Fitting a nanobody to a bacterial glutaredoxin

How does a binder grip a surface that mixes charge with grease? This site, on a glutaredoxin family protein from Gammaproteobacteria, sets arginines and aspartates beside nonpolar side chains, spread over loops and helices. Charged groups need partners when they leave water, while nonpolar ones need a close fit.

Target sequence: MSLQFSLYTRSRCGLCDLLHEDLLSLCRGRDVQVVSIDIDRDPALVQRYGLRVPVLVCEGRVICEGRLDREAVRAVLDRAAGRAEVN

Starting nanobody: QVQLVESGGGLVQPGGSLRLSCAASGFTISADHTNWYRQVPGQGLEWVTSILEGYDPEYADSVKGRFTVSRDNPKSTVSLQMNSLKPEDTGVYYCMAVEEGLPGPAHWGQGTQVTVSS

Backbone model:
């Protein structure tokens, strides 16, 4: 099964761009999907995430905010790789 | 004190036009990332358009081709030109500006009423 990261972001946000770039680098070669979500298109997301962006979510859980937590992301990737090998 | 102020709302017949403006009061708020939303009677707040410096403006499908957002650099304001107005466009229009760089509060205006009625 393919793992999906949801990255709540905002345009013209330096921290958002850095986290996104680092995440893509860390996920290179892995069977994962990274979906960027512009919070400003949905007023409810502005309310929820506007003071927190960037926010990285996977499987309904916040993995990290602000800056990439490499160890937390690697743990998620490694758990997903273990699941994917079970047929 | 710091506040965004919308202006230009009013009553207009279907097919008419209005031009809304969004300006910062009290200090400089960057207009480089400005969004427009509207509150339609009986519905929630919905996104209308965004203007970001360095990018083409983006529009909700319901207003595309009828609305044009622009910046007026001499005045440091953002304008929303609304043409071919329909009764469905009736609502309170809000602008919101986002500070660039670090996460921070969105700055909202108080809103301006647009009414499209015969």
């Amino acid at each position: 099964m393919s793992l999906q990261f949801s990255l709540y972001t905002r345009s013209r946000c330096g921290l958002c761009d850095l986290l996104h770039e680092d995440l893509l680098s860390l996920c290179r070669g892995r069977d994962v999907q990274v979906v960027s979500i512009d919070i400003d298109r949905d007023p409810a997301l502005v309310q929820r995430y506007g003071l927190r962006v960037p926010v990285l979510v996977c499987e309904g859980r916040v993995i990290c905010e602000g800056r990439l937590d490499r160890e937390a992301v690697r743990a998620v990737l490694d758990r997903a790789a273990g699941r994917a090998e079970v047929n | 004190q710091v506040q965004l102020v919308e202006s230009g709302g009013g009553l207009v017949q279907p097919g008419g036009s209005l031009r809304l403006s969004c300006a910062a009061s009290g200090f400089t708020i960057s207009a480089d990332h400005t969004n427009w939303y509207r509150q339609v009677p009986g519905q929630g707040l919905e996104w209308v358009t965004s203007i970001l410096e360095g990018y083409d403006p983006e529009y909700a499908d319901s207003v595309k081709g009828r609305f044009t957002v622009s910046r007026d650099n001499p005045k440091s304001t953002v304008s929303l030109q609304m043409n071919s107005l329909k009764p469905e466009d009736t609502g309170v229009y809000y602008c919101m500006a986002v500070e660039e760089g670090l996460p921070g509060p969105a700055h909202w205006g108080q809103g301006t009423q647009v009414t499209v009625s015969s």

All structures and outcomes here are computed, and none is measured. Numbering runs sequentially along each chain, not by an antibody scheme. Every swap is in the binder, and each mutant is built from and compared with the baseline, the best design so far.

1. Q: N35 in CDR1 grazes the target's D40, and E58 in CDR2 packs and forms a salt bridge with its R41. Is N35I/E58D predicted to bind more strongly? A: No, more weakly. I35 packs on D40, and D58 keeps the bridge but loses the packing, perhaps through shorter reach. Binder contacts with the target's R12 and L15 also disappear.

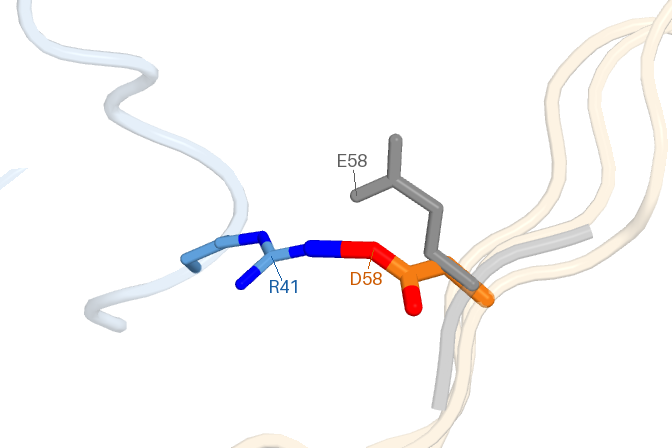
E58D beside the target's R41, with the old side chain gray, the new one orange and target residues blue, as in all close-ups. In every panel, a dashed line is a polar contact in that particular model; the text goes by what most predictions agree on, which may be fewer bonds.

2. Q: In CDR3, V98 rests on the target's R10, and A106 only brushes its V46. Does V98R/A106L bring stronger predicted binding? A: Yes, and this becomes the baseline. The pose shifts, placing R98 on the target's L51 and L106 on its V46 and Q47. The binder's N35 gains a hydrogen bond to D40 and its D32 a salt bridge to R10, while E58 loses its bridge. The longer side chains probably cover more nonpolar surface, though their contributions are not separated.

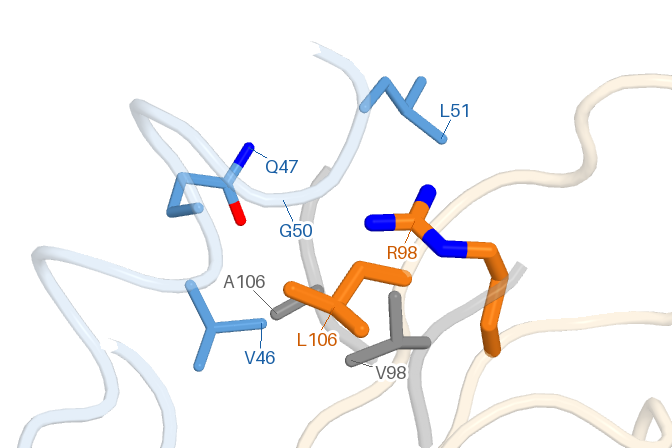
V98R/A106L near the target's V46, Q47, G50 and L51, with the old binder laid onto the new pose.

3. Q: L52 in CDR2 lies against the target's R12. How does L52W stack up on predicted binding? A: Roughly level, so L52 stays. W52 touches both S11 and R12. The binder's E58 regains its salt bridge as D32 loses its own, so gains and losses may cancel.

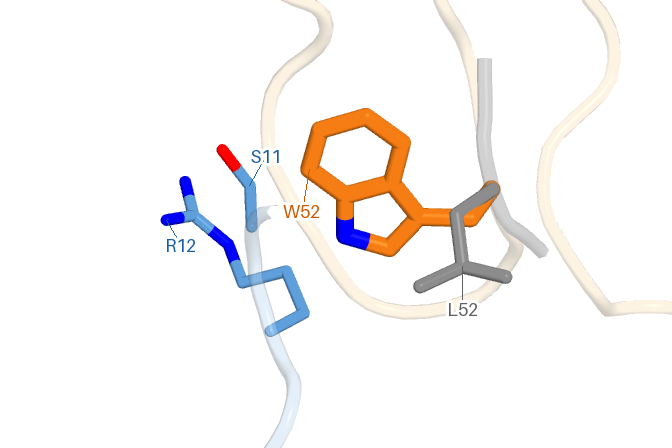
L52W beside the target's S11 and R12.

4. Q: L106 covers the target's V46 and Q47. With L106Q, would the binder be expected to hold on more firmly? A: No, far less firmly, and no reliable pose emerges. Glutamine is similar in size but polar, which suggests that this spot needs a nonpolar surface.

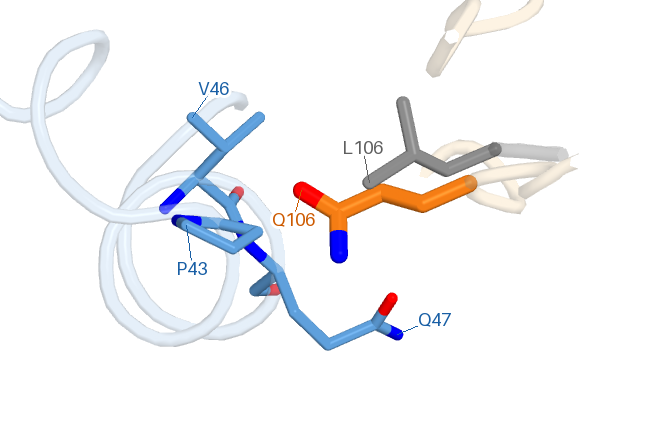
L106Q near the target's P43, V46 and Q47, laid onto the earlier pose.

5. Q: In CDR2, S50 sits at the fringe of the target's D40, and Y55 packs on its R12. Is S50N/Y55R predicted to bind more strongly? A: No, far more weakly, and its placement is uncertain. R55 might repel R12, or N50 might crowd the interface.

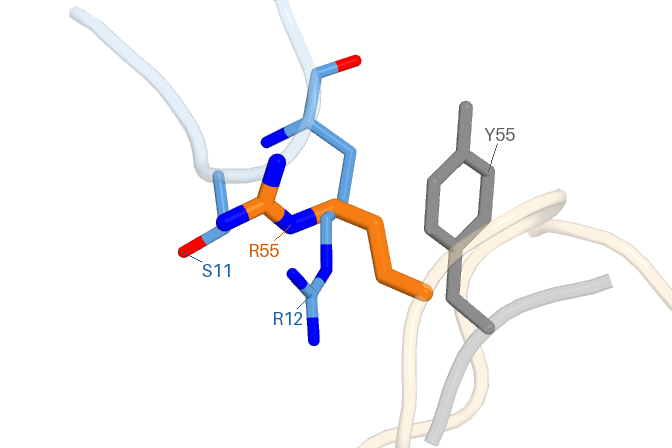
Y55R near the target's S11 and R12, laid onto the earlier pose.

6. Q: In CDR1, A31 has no steady contact, while H33 packs on the target's R10 and D40 and hydrogen-bonds to its S11 backbone. Does A31S/H33R strengthen modelled binding? A: Yes, and both swaps carry forward. R33 keeps the R10 packing and backbone bond and adds a salt bridge to D40. That bridge plausibly outweighs the nearby positive charge of R10 and the loss of the binder's D32 bridge. S31 makes no steady contact, so R33 is the likelier contributor.

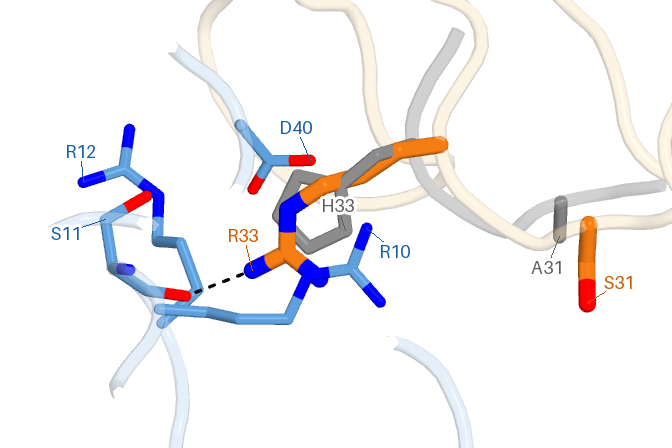
H33R and A31S with the target's R10, S11, R12 and D40.

7. Q: R33 engages the target's R10, S11 and D40, and P103 in CDR3 touches its L51. Where does R33Y/P103V stand on predicted binding? A: Far behind the baseline. V103 still touches L51, and Y33 retains the R10 and S11 contacts, but the D40 bridge is gone. That loss is a likely cause, although removing proline could also loosen the loop.

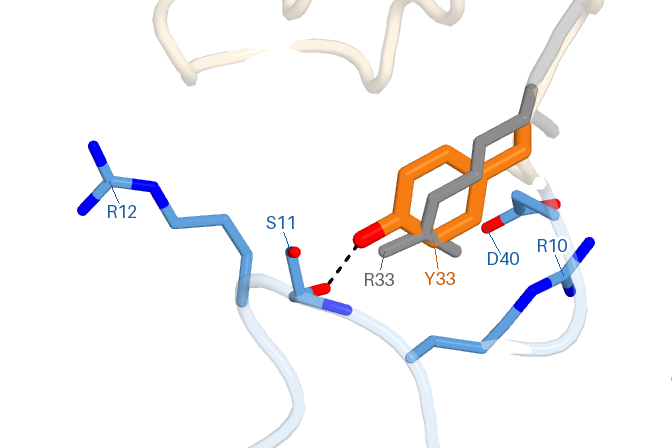
R33Y with the target's R10, S11, R12 and D40.

8. Q: Y55 leans on the target's R12, and E58 now hydrogen-bonds to its S11. Would Y55G/E58K be expected to grip more firmly? A: No, less firmly. Both new residues only skim those partners, and the backbone bond to R12 passes from the binder's D56 to G54. Lost ring packing and added positive charge near R12 could each hurt.

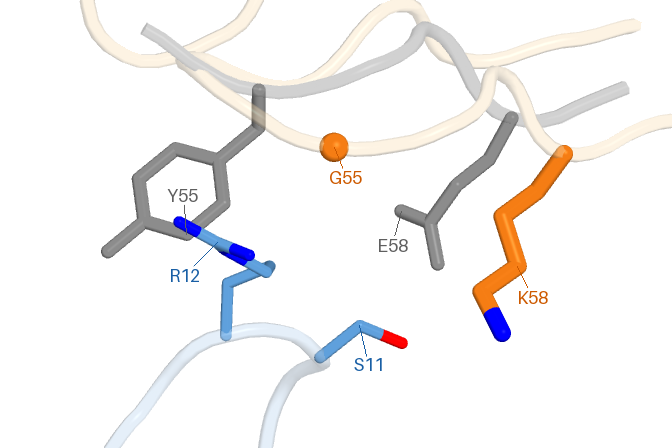
E58K and Y55G beside the target's S11 and R12.

9. Q: E58 bonds to the target's S11, and R98 lies on its L51. Is E58R/R98T predicted to bind more strongly? A: No, far more weakly. R58 touches S11 without the hydrogen bond, T98 finds no steady partner, and the binder's P103 also leaves L51. Uncovering that leucine may account for much of the drop.

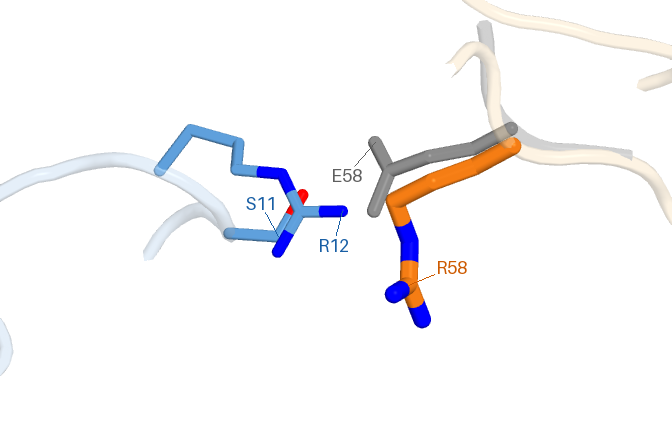
E58R beside the target's S11 and R12.

10. Q: R98 packs on the target's L51, where the starting design has valine. Does R98V alone improve predicted binding? A: No, binding weakens sharply. V98 makes no lasting contact. Like threonine, it seems too short to reach L51, whereas arginine's long carbon stem can lie against it.

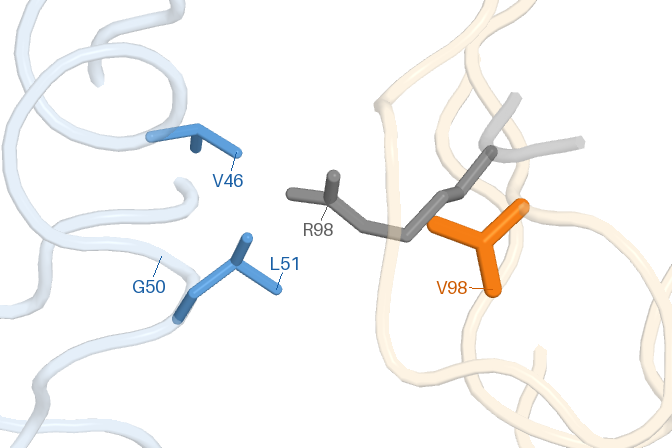
R98V near the target's V46, G50 and L51.

11. Q: N35 hydrogen-bonds to the target's D40, which S50 scarcely reaches. How does N35K/S50H compare on modelled binding? A: Far behind, with no dependable pose. Lysine might seem a natural partner for D40, but the binder's R33 already pairs with it. Excess positive charge or crowding by H50 could be responsible.

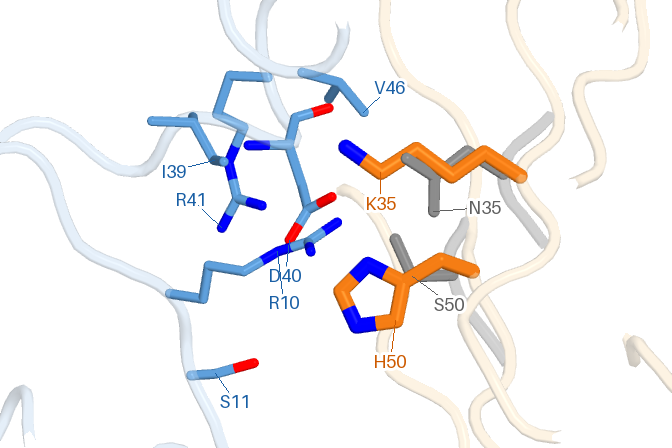
N35K/S50H near the target's R10, S11, I39, D40, R41 and V46, laid onto the earlier pose.

12. Q: N35 meets the target through its hydrogen bond to D40. Would N35W be expected to hold on more firmly? A: Yes, and it becomes the baseline. W35 keeps a hydrogen bond to D40 and packs on both D40 and V46. Tryptophan likely suits this boundary because it combines a donor NH with a broad nonpolar face, a pairing that isoleucine and lysine lack.

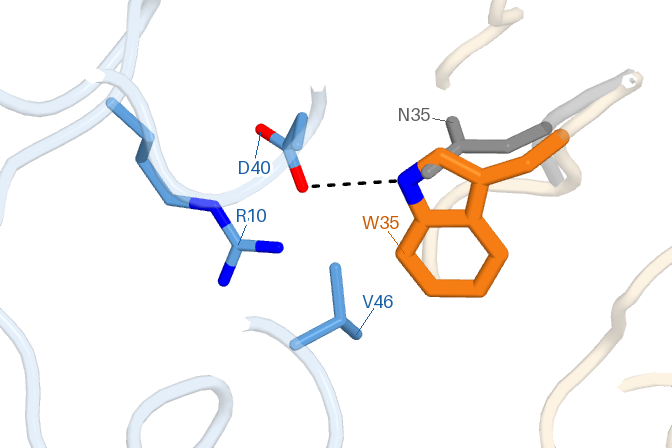
N35W with the target's R10, D40 and V46.

13. Q: Y55 packs on the target's R12, and L106 on its V46 and Q47. Is Y55H/L106V predicted to bind more strongly? A: No, far more weakly. H55 still meets R12, but V106 loses Q47 and hardly reaches V46, and the binder's P103 slips off L51. Position 106 probably needs length as well as nonpolar character, though H55 may share the blame.

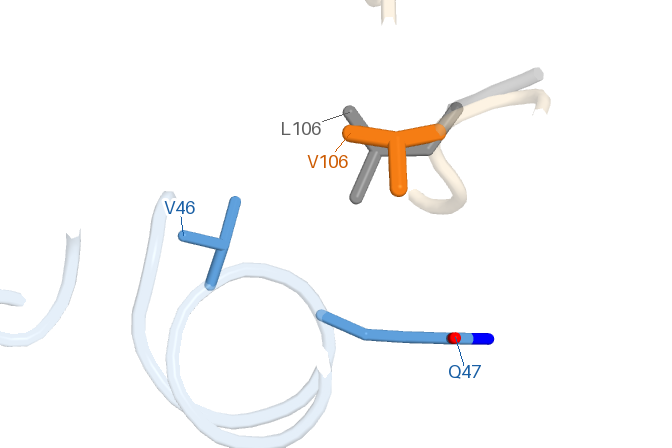
L106V beside the target's V46 and Q47.

14. Q: R33 pairs with the target's D40 and contacts its R10 and S11. Does R33H bring stronger computed binding? A: No, binding falls steeply and the pose becomes uncertain. Shorter, mostly neutral histidine is presumably a poor partner for D40. Earlier baselines tolerate it, so its effect may depend on the surrounding swaps.

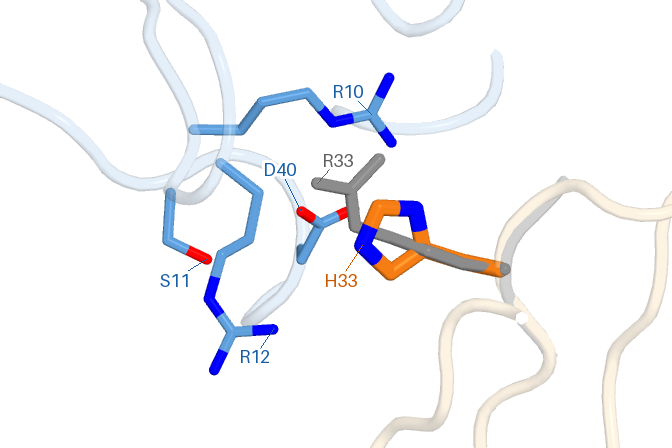
R33H near the target's R10, S11, R12 and D40, laid onto the earlier pose.

15. Q: R33 bridges to the target's D40, while R98 rests on its L51. Where does R33D/R98Y fall on predicted binding? A: Far behind. Y98 still packs on L51, but D33 has no steady contact. Putting an acid in place of D40's positive partner is the likelier problem, though Y98 is not tested alone.

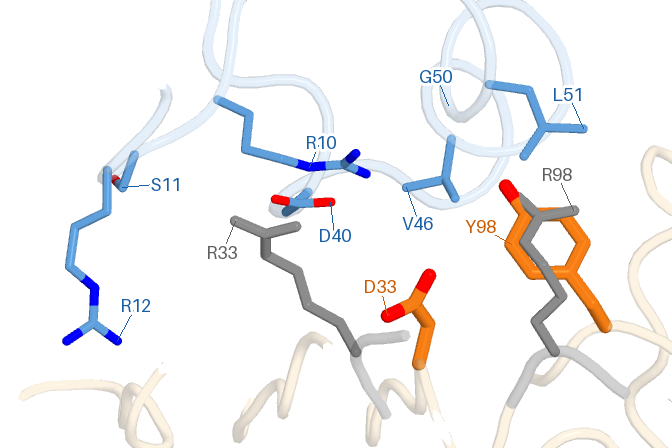
R98Y and R33D with the target's R10, S11, R12, D40, V46, G50 and L51.

16. Q: R33 packs on the target's R10, bonds to its S11 backbone and pairs with its D40. Would R33K be expected to grip more firmly? A: No, far less firmly. K33 keeps the salt bridge and hydrogen-bonds to S11, but the R10 packing and the specific backbone bond go, as does the binder's Y37 contact with the target's D42. Charge alone seems insufficient, and arginine's flat tip may serve several partners at once.

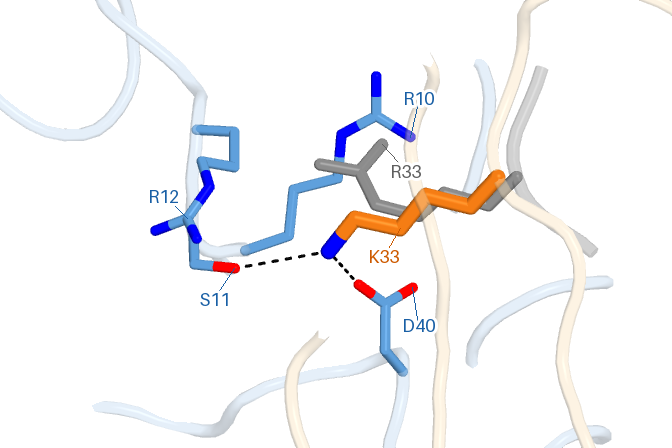
R33K with the target's R10, S11, R12 and D40.

The best design is mutant 12, which carries A31S/H33R/N35W/V98R/A106L. It has a confidently modelled interface and is predicted to bind far better than the start.

Final sequence: QVQLVESGGGLVQPGGSLRLSCAASGFTISSDRTWWYRQVPGQGLEWVTSILEGYDPEYADSVKGRFTVSRDNPKSTVSLQMNSLKPEDTGVYYCMAREEGLPGPLHWGQGTQVTVSS

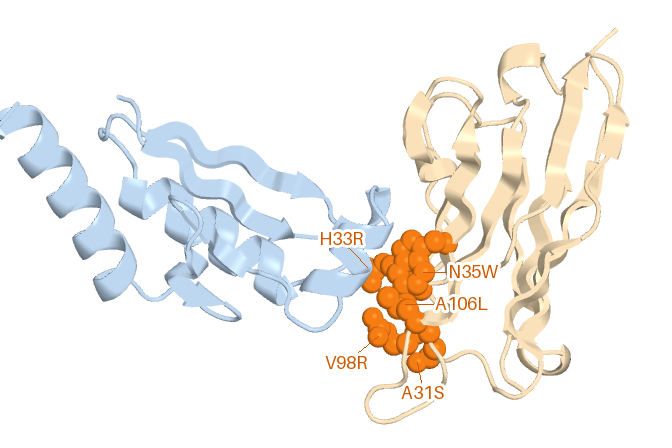
The final complex, with the target pale blue, the binder pale orange and side chains that differ from the start as orange spheres.

What does this target want? Around its D40, the predictions favor arginine at binder position 33, which also reaches R10 and the S11 backbone, and tryptophan at 35, which adds a hydrogen bond and packing on V46. They favor leucine at 106 against the target's V46 and Q47, and a long side chain at 98, best supported as arginine, against its L51.

The binder's framework residues Y37, W47 and W108 pack along the target's R41 to P43, untested by any swap. Its L52, Y55 and E58 meet R12, and the predictions favor keeping them, although tryptophan does about as well at 52 and the evidence for 55 and 58 comes from paired swaps.

The predictions disfavor short side chains at 98 or 106, polar glutamine at 106, and every tested replacement for R33, even lysine. With less certainty, they also discourage enlarging S50 or placing positive charge at 55 or 58.